# Tuning a minibinder against a bacterial TlpA family reductase

How does a helical protein grip a surface made largely of loops? Such a site mixes exposed greasy side chains with backbone groups and charges that water already satisfies, so a binder must cover the former without stranding the latter. Here the target is a bacterial TlpA family protein disulfide reductase, and the binder has 63 residues in two helices joined by a loop.

Target sequence: MGVLFLWMVMAFAAPEMIPTEDVDLVGRTAPPIQAQMMEGGDFSLESLRGSPVVLAFWASWCGPCRNELPALSELAKKRPEVKFFAVNVDREIPPAQRFLDQVKSELPVVWDQQSIALGSFQVLSMPTLFLIDKRGTVKFLKVGYGTASGLTDLEKALDELK

Starting binder: QLSEEEIRDILYDLMEAQQEEYQREFGYDFEGDDDDEDAYEEWQEYQRRAFRRLRRLRRALLQ

This is the structural model for those sequences.
């Protein structure tokens, strides 16, 4: 009763975008990431300076991630100057691989199985996406994904990069 | 005092549990309404509320 009642009361308020001030990364240098790619090889976020980077955090238990990753994969084809990565936070490979077998995504996958990047980027919901400019500054953050809005806000943020 | 690793583990477990609980309660209808924009937005609103609860917990654990 109490937990469901509290959620019902909060649900009557208009939904708000998660304030960027509470995440506190927009305008700051992105935390470093040192990890392995799921397909093999090392990943270093700092080695990508000189190019804009999109990081999309996802997990196999994330429903909307199934629609976001294919959309990002298609956008990546249209924006070859932007480096797109899907950051997987599953603790084990098989659930993540089953997810990837079910979606049409060609994005390279960074494996964050110890939740280090998840923690340093302060990710508390899936999906969460970051746009990092060529100097390593976080320019844009999006929590959640809806098919109606799609990637329109990300595309606008990409167009505004200088 | 909890270590940084222990805090990450706690928050991950709760994040996964909250999303799996929602999927169990509403995933049957959600699966049938995959192209239903209202269902996706309601799911996202649930996730935003869960996010705020986890953020409050994280703040408490880091103090």
């Amino acid at each position: 009763m109490g937990v469901l009642f509290l959620w019902m009361v909060m649900a009557f308020a208009a939904p708000e975008m998660i304030p960027t001030e509470d995440v506190d990364l927009v305008g700051r240098t992105a935390p470093p990431i040192q990890a392995q790619m799921m397909e093999g090889g090392d990943f270093s976020l700092e080695s990508l300076r000189g190019s804009p980077v999109v990081l999309a955090f996802w997990a196999s238990w994330c429903g909307p991630c199934r629609n976001e990753l294919p959309a990002l994969s298609e956008l990546a084809k249209k924006r070859p100057e932007v480096k797109f990565f899907a950051v997987n936070v599953d603790r084990e490979i098989p659930p993540a691989q089953r997810f990837l077998d079910q979606v049409k995504s060609e994005l390279p996958v960074v494996w964050d199985q110890q939740s280090i990047a998840l923690g340093s980027f302060q990710v508390l919901s899936m999906p969460t996406l970051f746009l990092i400019d060529k100097r390593g500054t976080v320019k844009f953050l999006k929590v959640g994904y809806g098919t109606a809005s799609g990637l329109t806000d990300l595309e606008k943020a990409l167009d505004e990069l200088k | 005092q909890l270590s940084e690793e222990e805090i990450r583990d706690i928050l991950y477990d709760l994040m996964e549990a909250q999303q799996e609980e929602y999927q169990r309660e509403f995933g049957y209808d959600f699966e049938g309404d995959d192209d239903d924009e209202d269902a996706y937005e309601e799911w996202q609103e649930y996730q935003r509320r869960a996010f705020r609860r986890l953020r409050r917990l994280r703040r408490a654990l880091l103090q």

All structures and outcomes below are computed by a structural model, plausible but untested by experiment. Each step makes replacements in the best design so far and is compared with it.

## Step 1: E37D and Q44N

Q: What follows from shortening two polar side chains in the binder's second helix?

A: The pair is predicted to be neutral and is not kept. Asp37 gains a faint contact with target Ala148, while Asn44 loses one with target Gly146. The binder repositions, but neither original residue had much hold to lose.

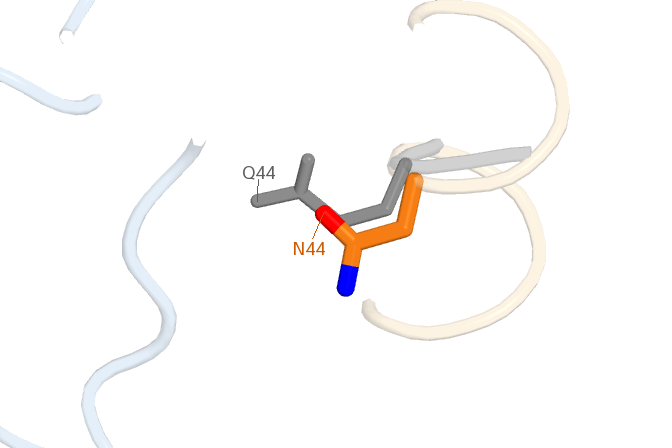
Q44N, with the old side chain gray and the new one orange; target residues, blue in these close-ups, are too distant to appear. Only one of the repeated predictions is pictured each time, with dashes for its possible hydrogen bonds; only those that persist from model to model count as bonds in the text.

## Step 2: R8F, E37D and L54I

Q: How does an aromatic ring at position 8 fare, alongside two conservative replacements?

A: The calculation strongly disfavors the set, which is dropped. Binder Arg8 hydrogen-bonded to the backbone of target Gln114; Phe8 cannot, and lies against target Ser115, Leu118 and Gly119. Asp37 stays clear of the target. Ile54 still meets target Leu124, but binder Leu11 no longer does. No single replacement can be blamed.

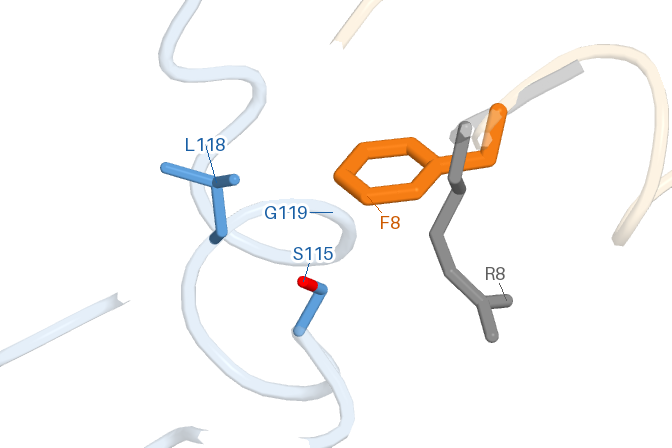
R8F beside target Ser115, Leu118 and Gly119.

## Step 3: Y12F and L54K

Q: What happens when position 12 loses its hydroxyl and position 54 becomes charged?

A: The effect is predicted to be severely deleterious, and both are discarded. The model finds no reliable placement for the binder. Its Tyr12 hydrogen-bonded to target Trp61, and its Leu54 covered target Leu124. Removing that bond or putting charge against leucine could each be costly.

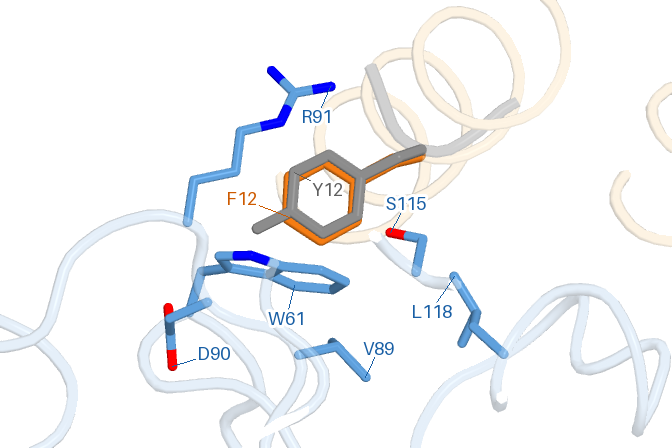
Y12F among target Trp61, Val89 and Arg91.

## Step 4: R8S and E16I

Q: How do a small polar residue and a branched hydrophobe suit the first helix?

A: This variant is predicted to bind more weakly and is set aside. Ile16 rests on target Trp61, as glutamate did. Ser8 only grazes target Ser115 and Gly119, perhaps being too short to replace arginine's reach.

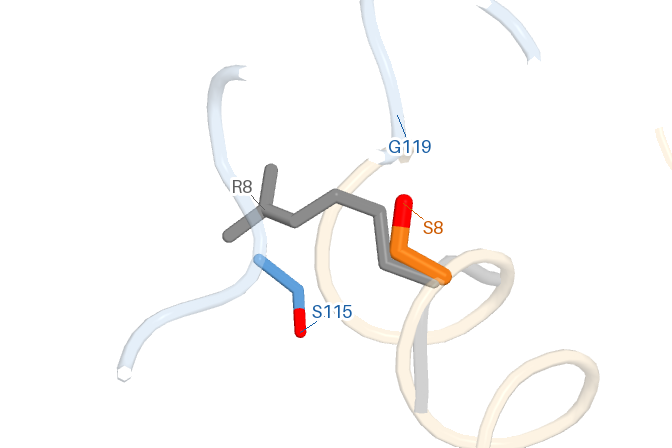
R8S near target Ser115 and Gly119.

## Step 5: R8K, E37I and R52Y

Q: What does lysine at position 8 do, together with two replacements outside the interface?

A: The calculation is indifferent, so nothing is carried forward. Lys8 loses the bond to target Gln114 and only brushes that region, suggesting the bond is dispensable. Ile37 remains uninvolved, and Tyr52 skims target Ile18.

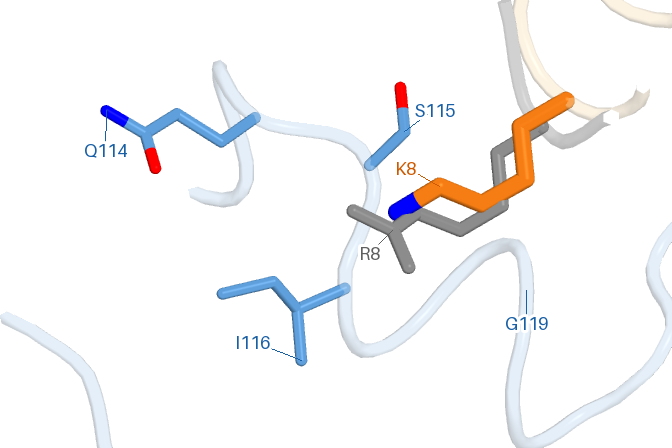
R8K beside target Gln114, Ser115, Ile116 and Gly119.

## Step 6: E20D and R55I

Q: What comes of shortening an acid and exchanging an arginine for isoleucine?

A: The pair is disfavored by the calculation and left behind. Asp20 loses a light touch on target Trp61. Ile55 keeps target Leu124 but trades target Asp22 for Ile18. Removing a positive charge near that aspartate may contribute.

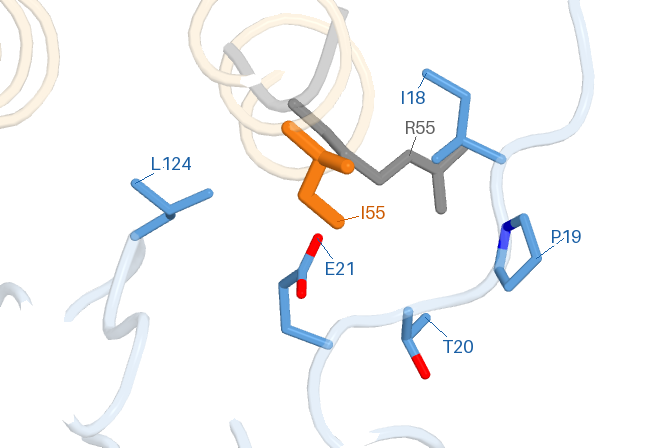
R55I near target Ile18, Thr20 and Leu124.

## Step 7: M15L

Q: How does leucine compare with methionine in the middle of the first helix?

A: It is predicted to be neutral, and methionine stays. Both fill the patch formed by target Trp61, Leu118, Leu124, Ser125 and Met126, which apparently accepts either of these similarly sized hydrophobes.

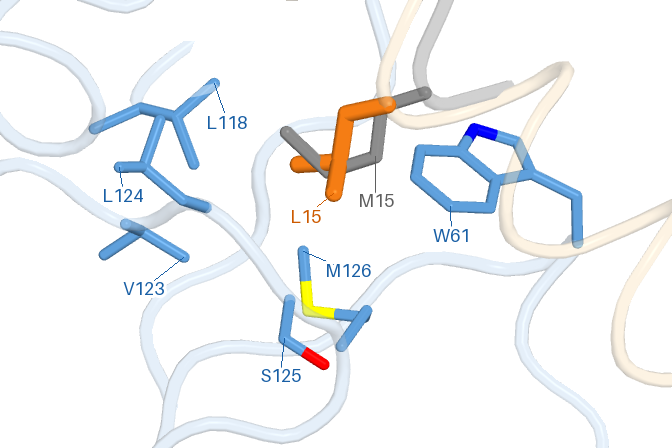
M15L amid target Trp61, Leu118, Leu124 and Met126.

## Step 8: Q19N, D34Y and R59Q

Q: What results from replacing one residue in each helix and one in the loop?

A: Predicted binding is essentially unchanged, and the set is not retained. Asn19 still meets target Trp61, and Tyr34 skims target Tyr145 through Ala148. Gln59 gives up a salt bridge to target Asp22, which therefore seems inessential, unless the other replacements compensate.

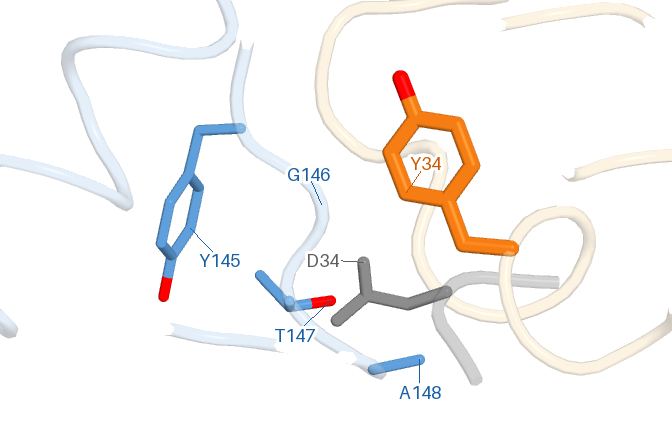
D34Y alongside target Tyr145 through Ala148.

## Step 9: M15H, F51I and R55E

Q: How does the binder respond to three replacements around target Leu124?

A: It is predicted to bind far more weakly, so all are rejected. No trustworthy complex emerges. All three original residues touched that leucine. Plausibly, histidine is too polar, isoleucine covers less than phenylalanine, or glutamate repels target Asp22.

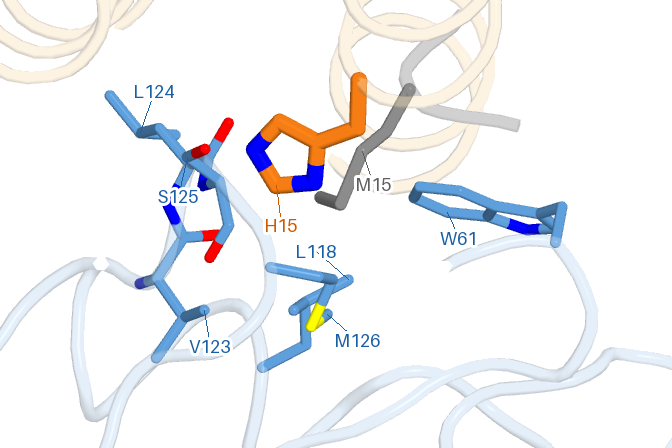
M15H with target Trp61, Leu118, Leu124 and Met126.

## Step 10: Y40E

Q: What happens when an aromatic residue in the second helix becomes an acid?

A: The replacement is predicted to be beneficial and joins the best design so far. Tyr40 merely leaned on target Thr147; Glu40 also hydrogen-bonds to its side chain and backbone. A carboxylate accepts hydrogen bonds well, which probably explains the gain. As the binder resettles, its Gln23 bonds to the backbone of target Gly63, while its Arg8 releases target Gln114.

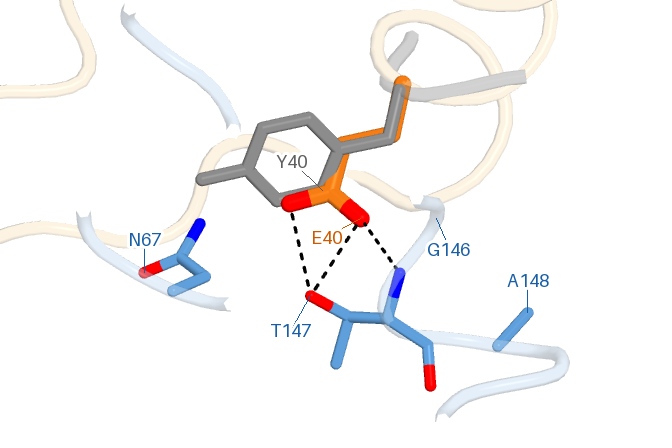
Y40E beside target Asn67, Gly146, Thr147 and Ala148.

## Step 11: Q47M and L61A

Q: What follows when an amide becomes a thioether and a leucine is trimmed?

A: The calculation heavily disfavors the pair, and it is dropped. Binder Gln47 bonded to the backbone of target Met126, whereas Met47 simply lies against target Ser125. Binder Glu40 also loses its bonds to target Thr147. Position 61 makes no lasting contact either way, so the amide is the likelier loss, though this is not isolated.

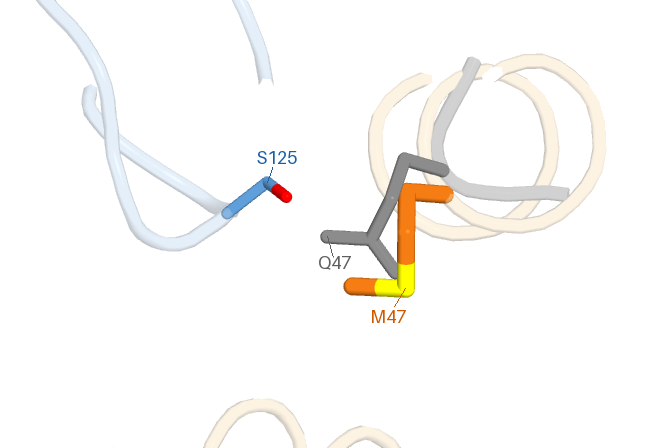
Q47M next to target Ser125.

## Step 12: W43F and F51M

Q: How do two smaller hydrophobes fare in the second helix?

A: Tighter binding is predicted, and both are kept. Phe43 retains target Pro64, and Met51 retains target Leu124, Ser125 and Val143. Unchanged partners explain little, but reduced bulk may ease seating: binder Arg8 regains target Gln114, and binder Gln23 adds a bond to the backbone of target Trp61.

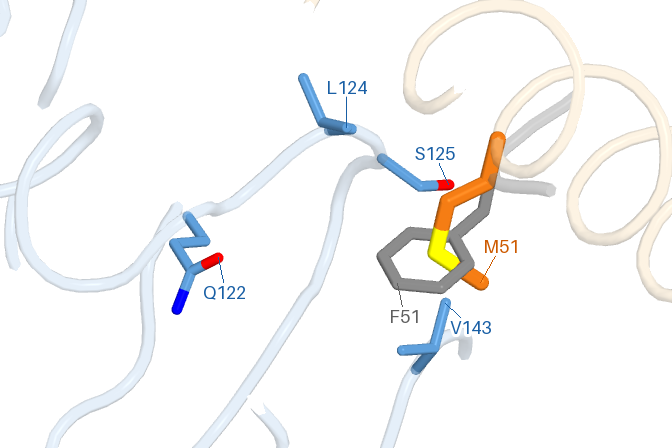
F51M against target Leu124, Ser125 and Val143.

## Step 13: D35K and R59K

Q: What do lysines do in the loop and near the binder's end?

A: They are favored by the calculation and carried forward. Asp35 had no stable partner, but the longer Lys35 hydrogen-bonds to target Asn67 and rests on target Thr147. Binder Glu31 gains a salt bridge to target Arg66, while Lys59 gives up only a faint contact with target Asp22. The loop's new contacts are the probable source of the gain.

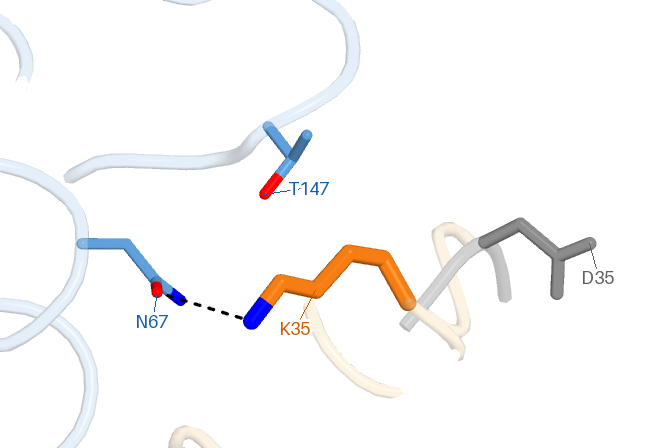
D35K with target Asn67 and Thr147.

## Step 14: E4L and E40D

Q: What happens when one glutamate becomes leucine and another aspartate?

A: The pair is predicted to be strongly deleterious and is discarded. Leu4 only grazes target Ile18, which glutamate lay against. Asp40 keeps the charge but loses target Thr147 entirely. Since both tyrosine and glutamate reached it, length probably matters here.

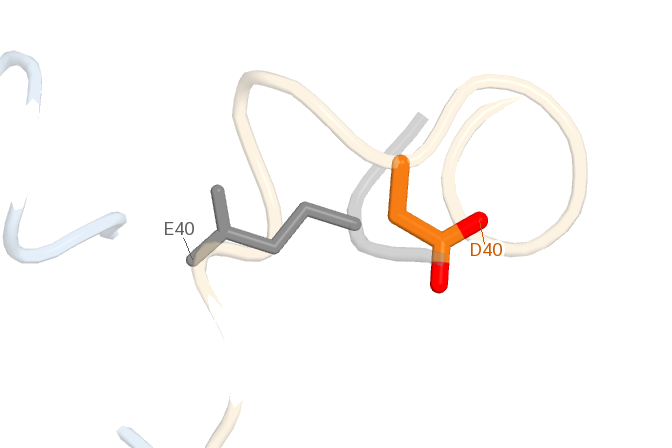
E40D, with no target residue near enough to draw.

## Step 15: K35Q, Q47M and L62F

Q: How do glutamine, methionine and phenylalanine serve at these three positions?

A: Weaker binding is predicted, so none is adopted. Gln35 loses the bond to target Asn67, Met47 cannot reproduce the bonds to target Ser125 and Met126, and Phe62 leaves target Ile18 and Thr20. Any of these losses could contribute.

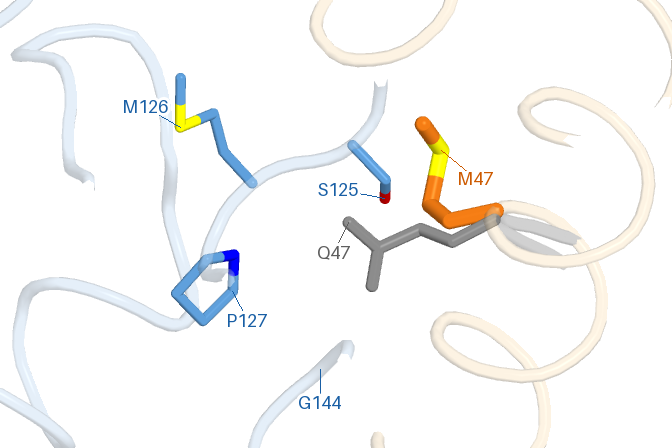
Q47M near target Ser125, Met126, Pro127 and Gly144.

## Step 16: R8Q and L62I

Q: What comes of replacing a residue near each end of the binder?

A: The result is predicted to be neutral, and the best design so far stands. Gln8 forfeits arginine's backbone bonds to target Gln114 and Ser115, again suggesting they are optional. Ile62 keeps target Ile18 but leaves Thr20.

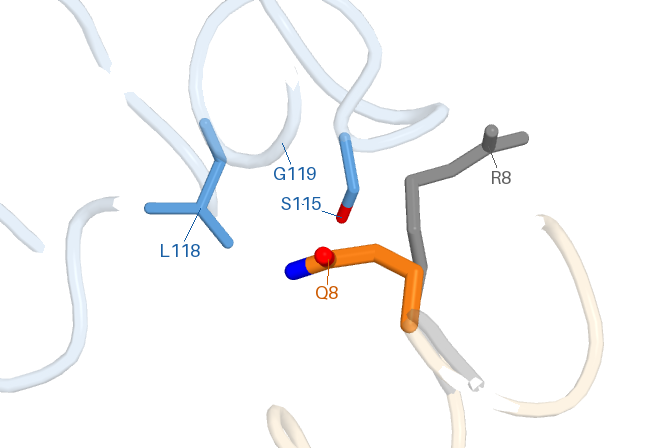
R8Q near target Ser115, Leu118 and Gly119.

## Step 17: E4D, E16H and Q19T

Q: How does the first helix respond to aspartate, histidine and threonine?

A: The calculation favors the trio, and it is kept. Asp4 leaves target Ile18. His16 and Thr19 stay on target Trp61, though Thr19 lacks glutamine's bond to the backbone of target Met126. Binder Met15 regains target Leu118, while binder Asp13 loses its salt bridge to target Arg91. Histidine's ring may suit tryptophan, but the contacts do not clearly explain the gain.

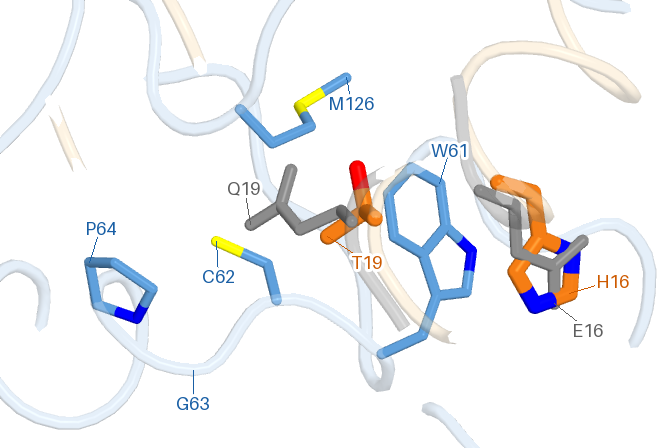
Q19T and E16H near target Trp61, Cys62 and Met126.

## Step 18: D9E and M15D

Q: What follows from lengthening one acid and introducing another?

A: The variant is predicted to bind much more weakly and is rejected. Glu9 preserves the salt bridge to target Arg91. Asp15 bonds to the backbone of target Met126 but abandons target Trp61 and Leu118. Placing a charge in this greasy patch probably costs more than the bond repays.

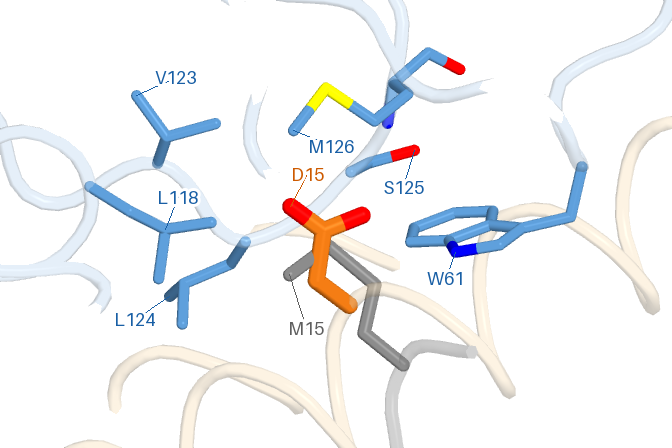
M15D among target Trp61, Leu118, Leu124 and Met126.

## Step 19: D9E and F43N

Q: How does the longer acid fare when an aromatic residue becomes an amide?

A: Together they are predicted to be deleterious and are not kept. Glu9 now only brushes target Arg91, and Asn43 loses target Pro64, which both aromatic residues covered. Binder Glu31 also releases target Arg66. The missing ring is a plausible, unisolated cause.

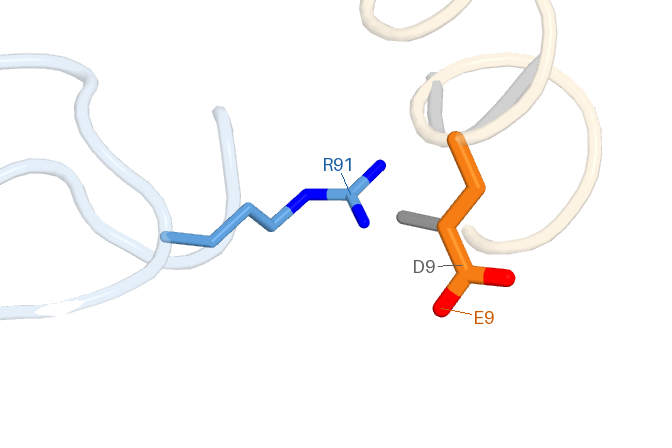
D9E beside target Arg91.

## The resulting design

The best design overall comes from step 17 and carries E4D, E16H, Q19T, D35K, Y40E, W43F, F51M and R59K. It is predicted to bind far more tightly than the start, with a confidently modelled interface.

Final binder: QLSDEEIRDILYDLMHAQTEEYQREFGYDFEGDDKDEDAEEEFQEYQRRAMRRLRRLRKALLQ

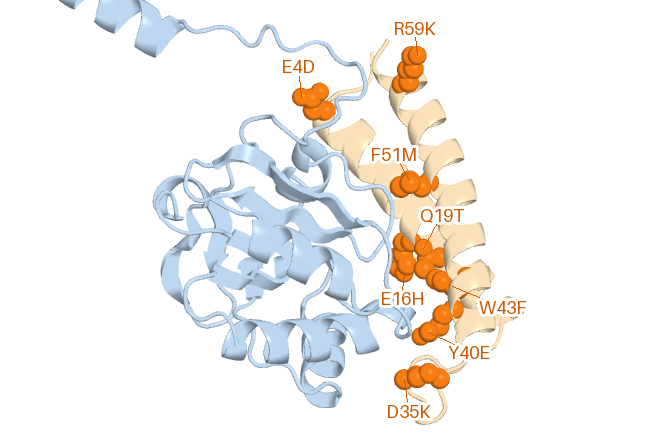
The final complex, with the target pale blue, the binder pale orange and side chains differing from the start as orange spheres.

## What this target wants

The predictions favor hydrophobic cover for target Trp61 and Leu124: methionine or leucine at binder position 15, supported by Tyr12, Leu11, Met51 and Leu54. They also favor an aromatic residue at binder position 43, over target Pro64.

Around that core, they favor polar side chains with sufficient reach: binder Glu40 for target Thr147, Gln47 for the backbone of target Met126, and Lys35 for target Asn67. Binder Asp9, Glu31 and Arg55 face the complementary charges of target Arg91, Arg66 and Asp22. Binder position 8 tolerates arginine, lysine or glutamine.

The predictions argue against polar or charged residues at binder positions 15 and 54, a short acid at 40, methionine at 47 and asparagine at 43. Each was tried only alongside other replacements, so these cautions are inferences, and the clearest single lesson is the predicted benefit of Glu40.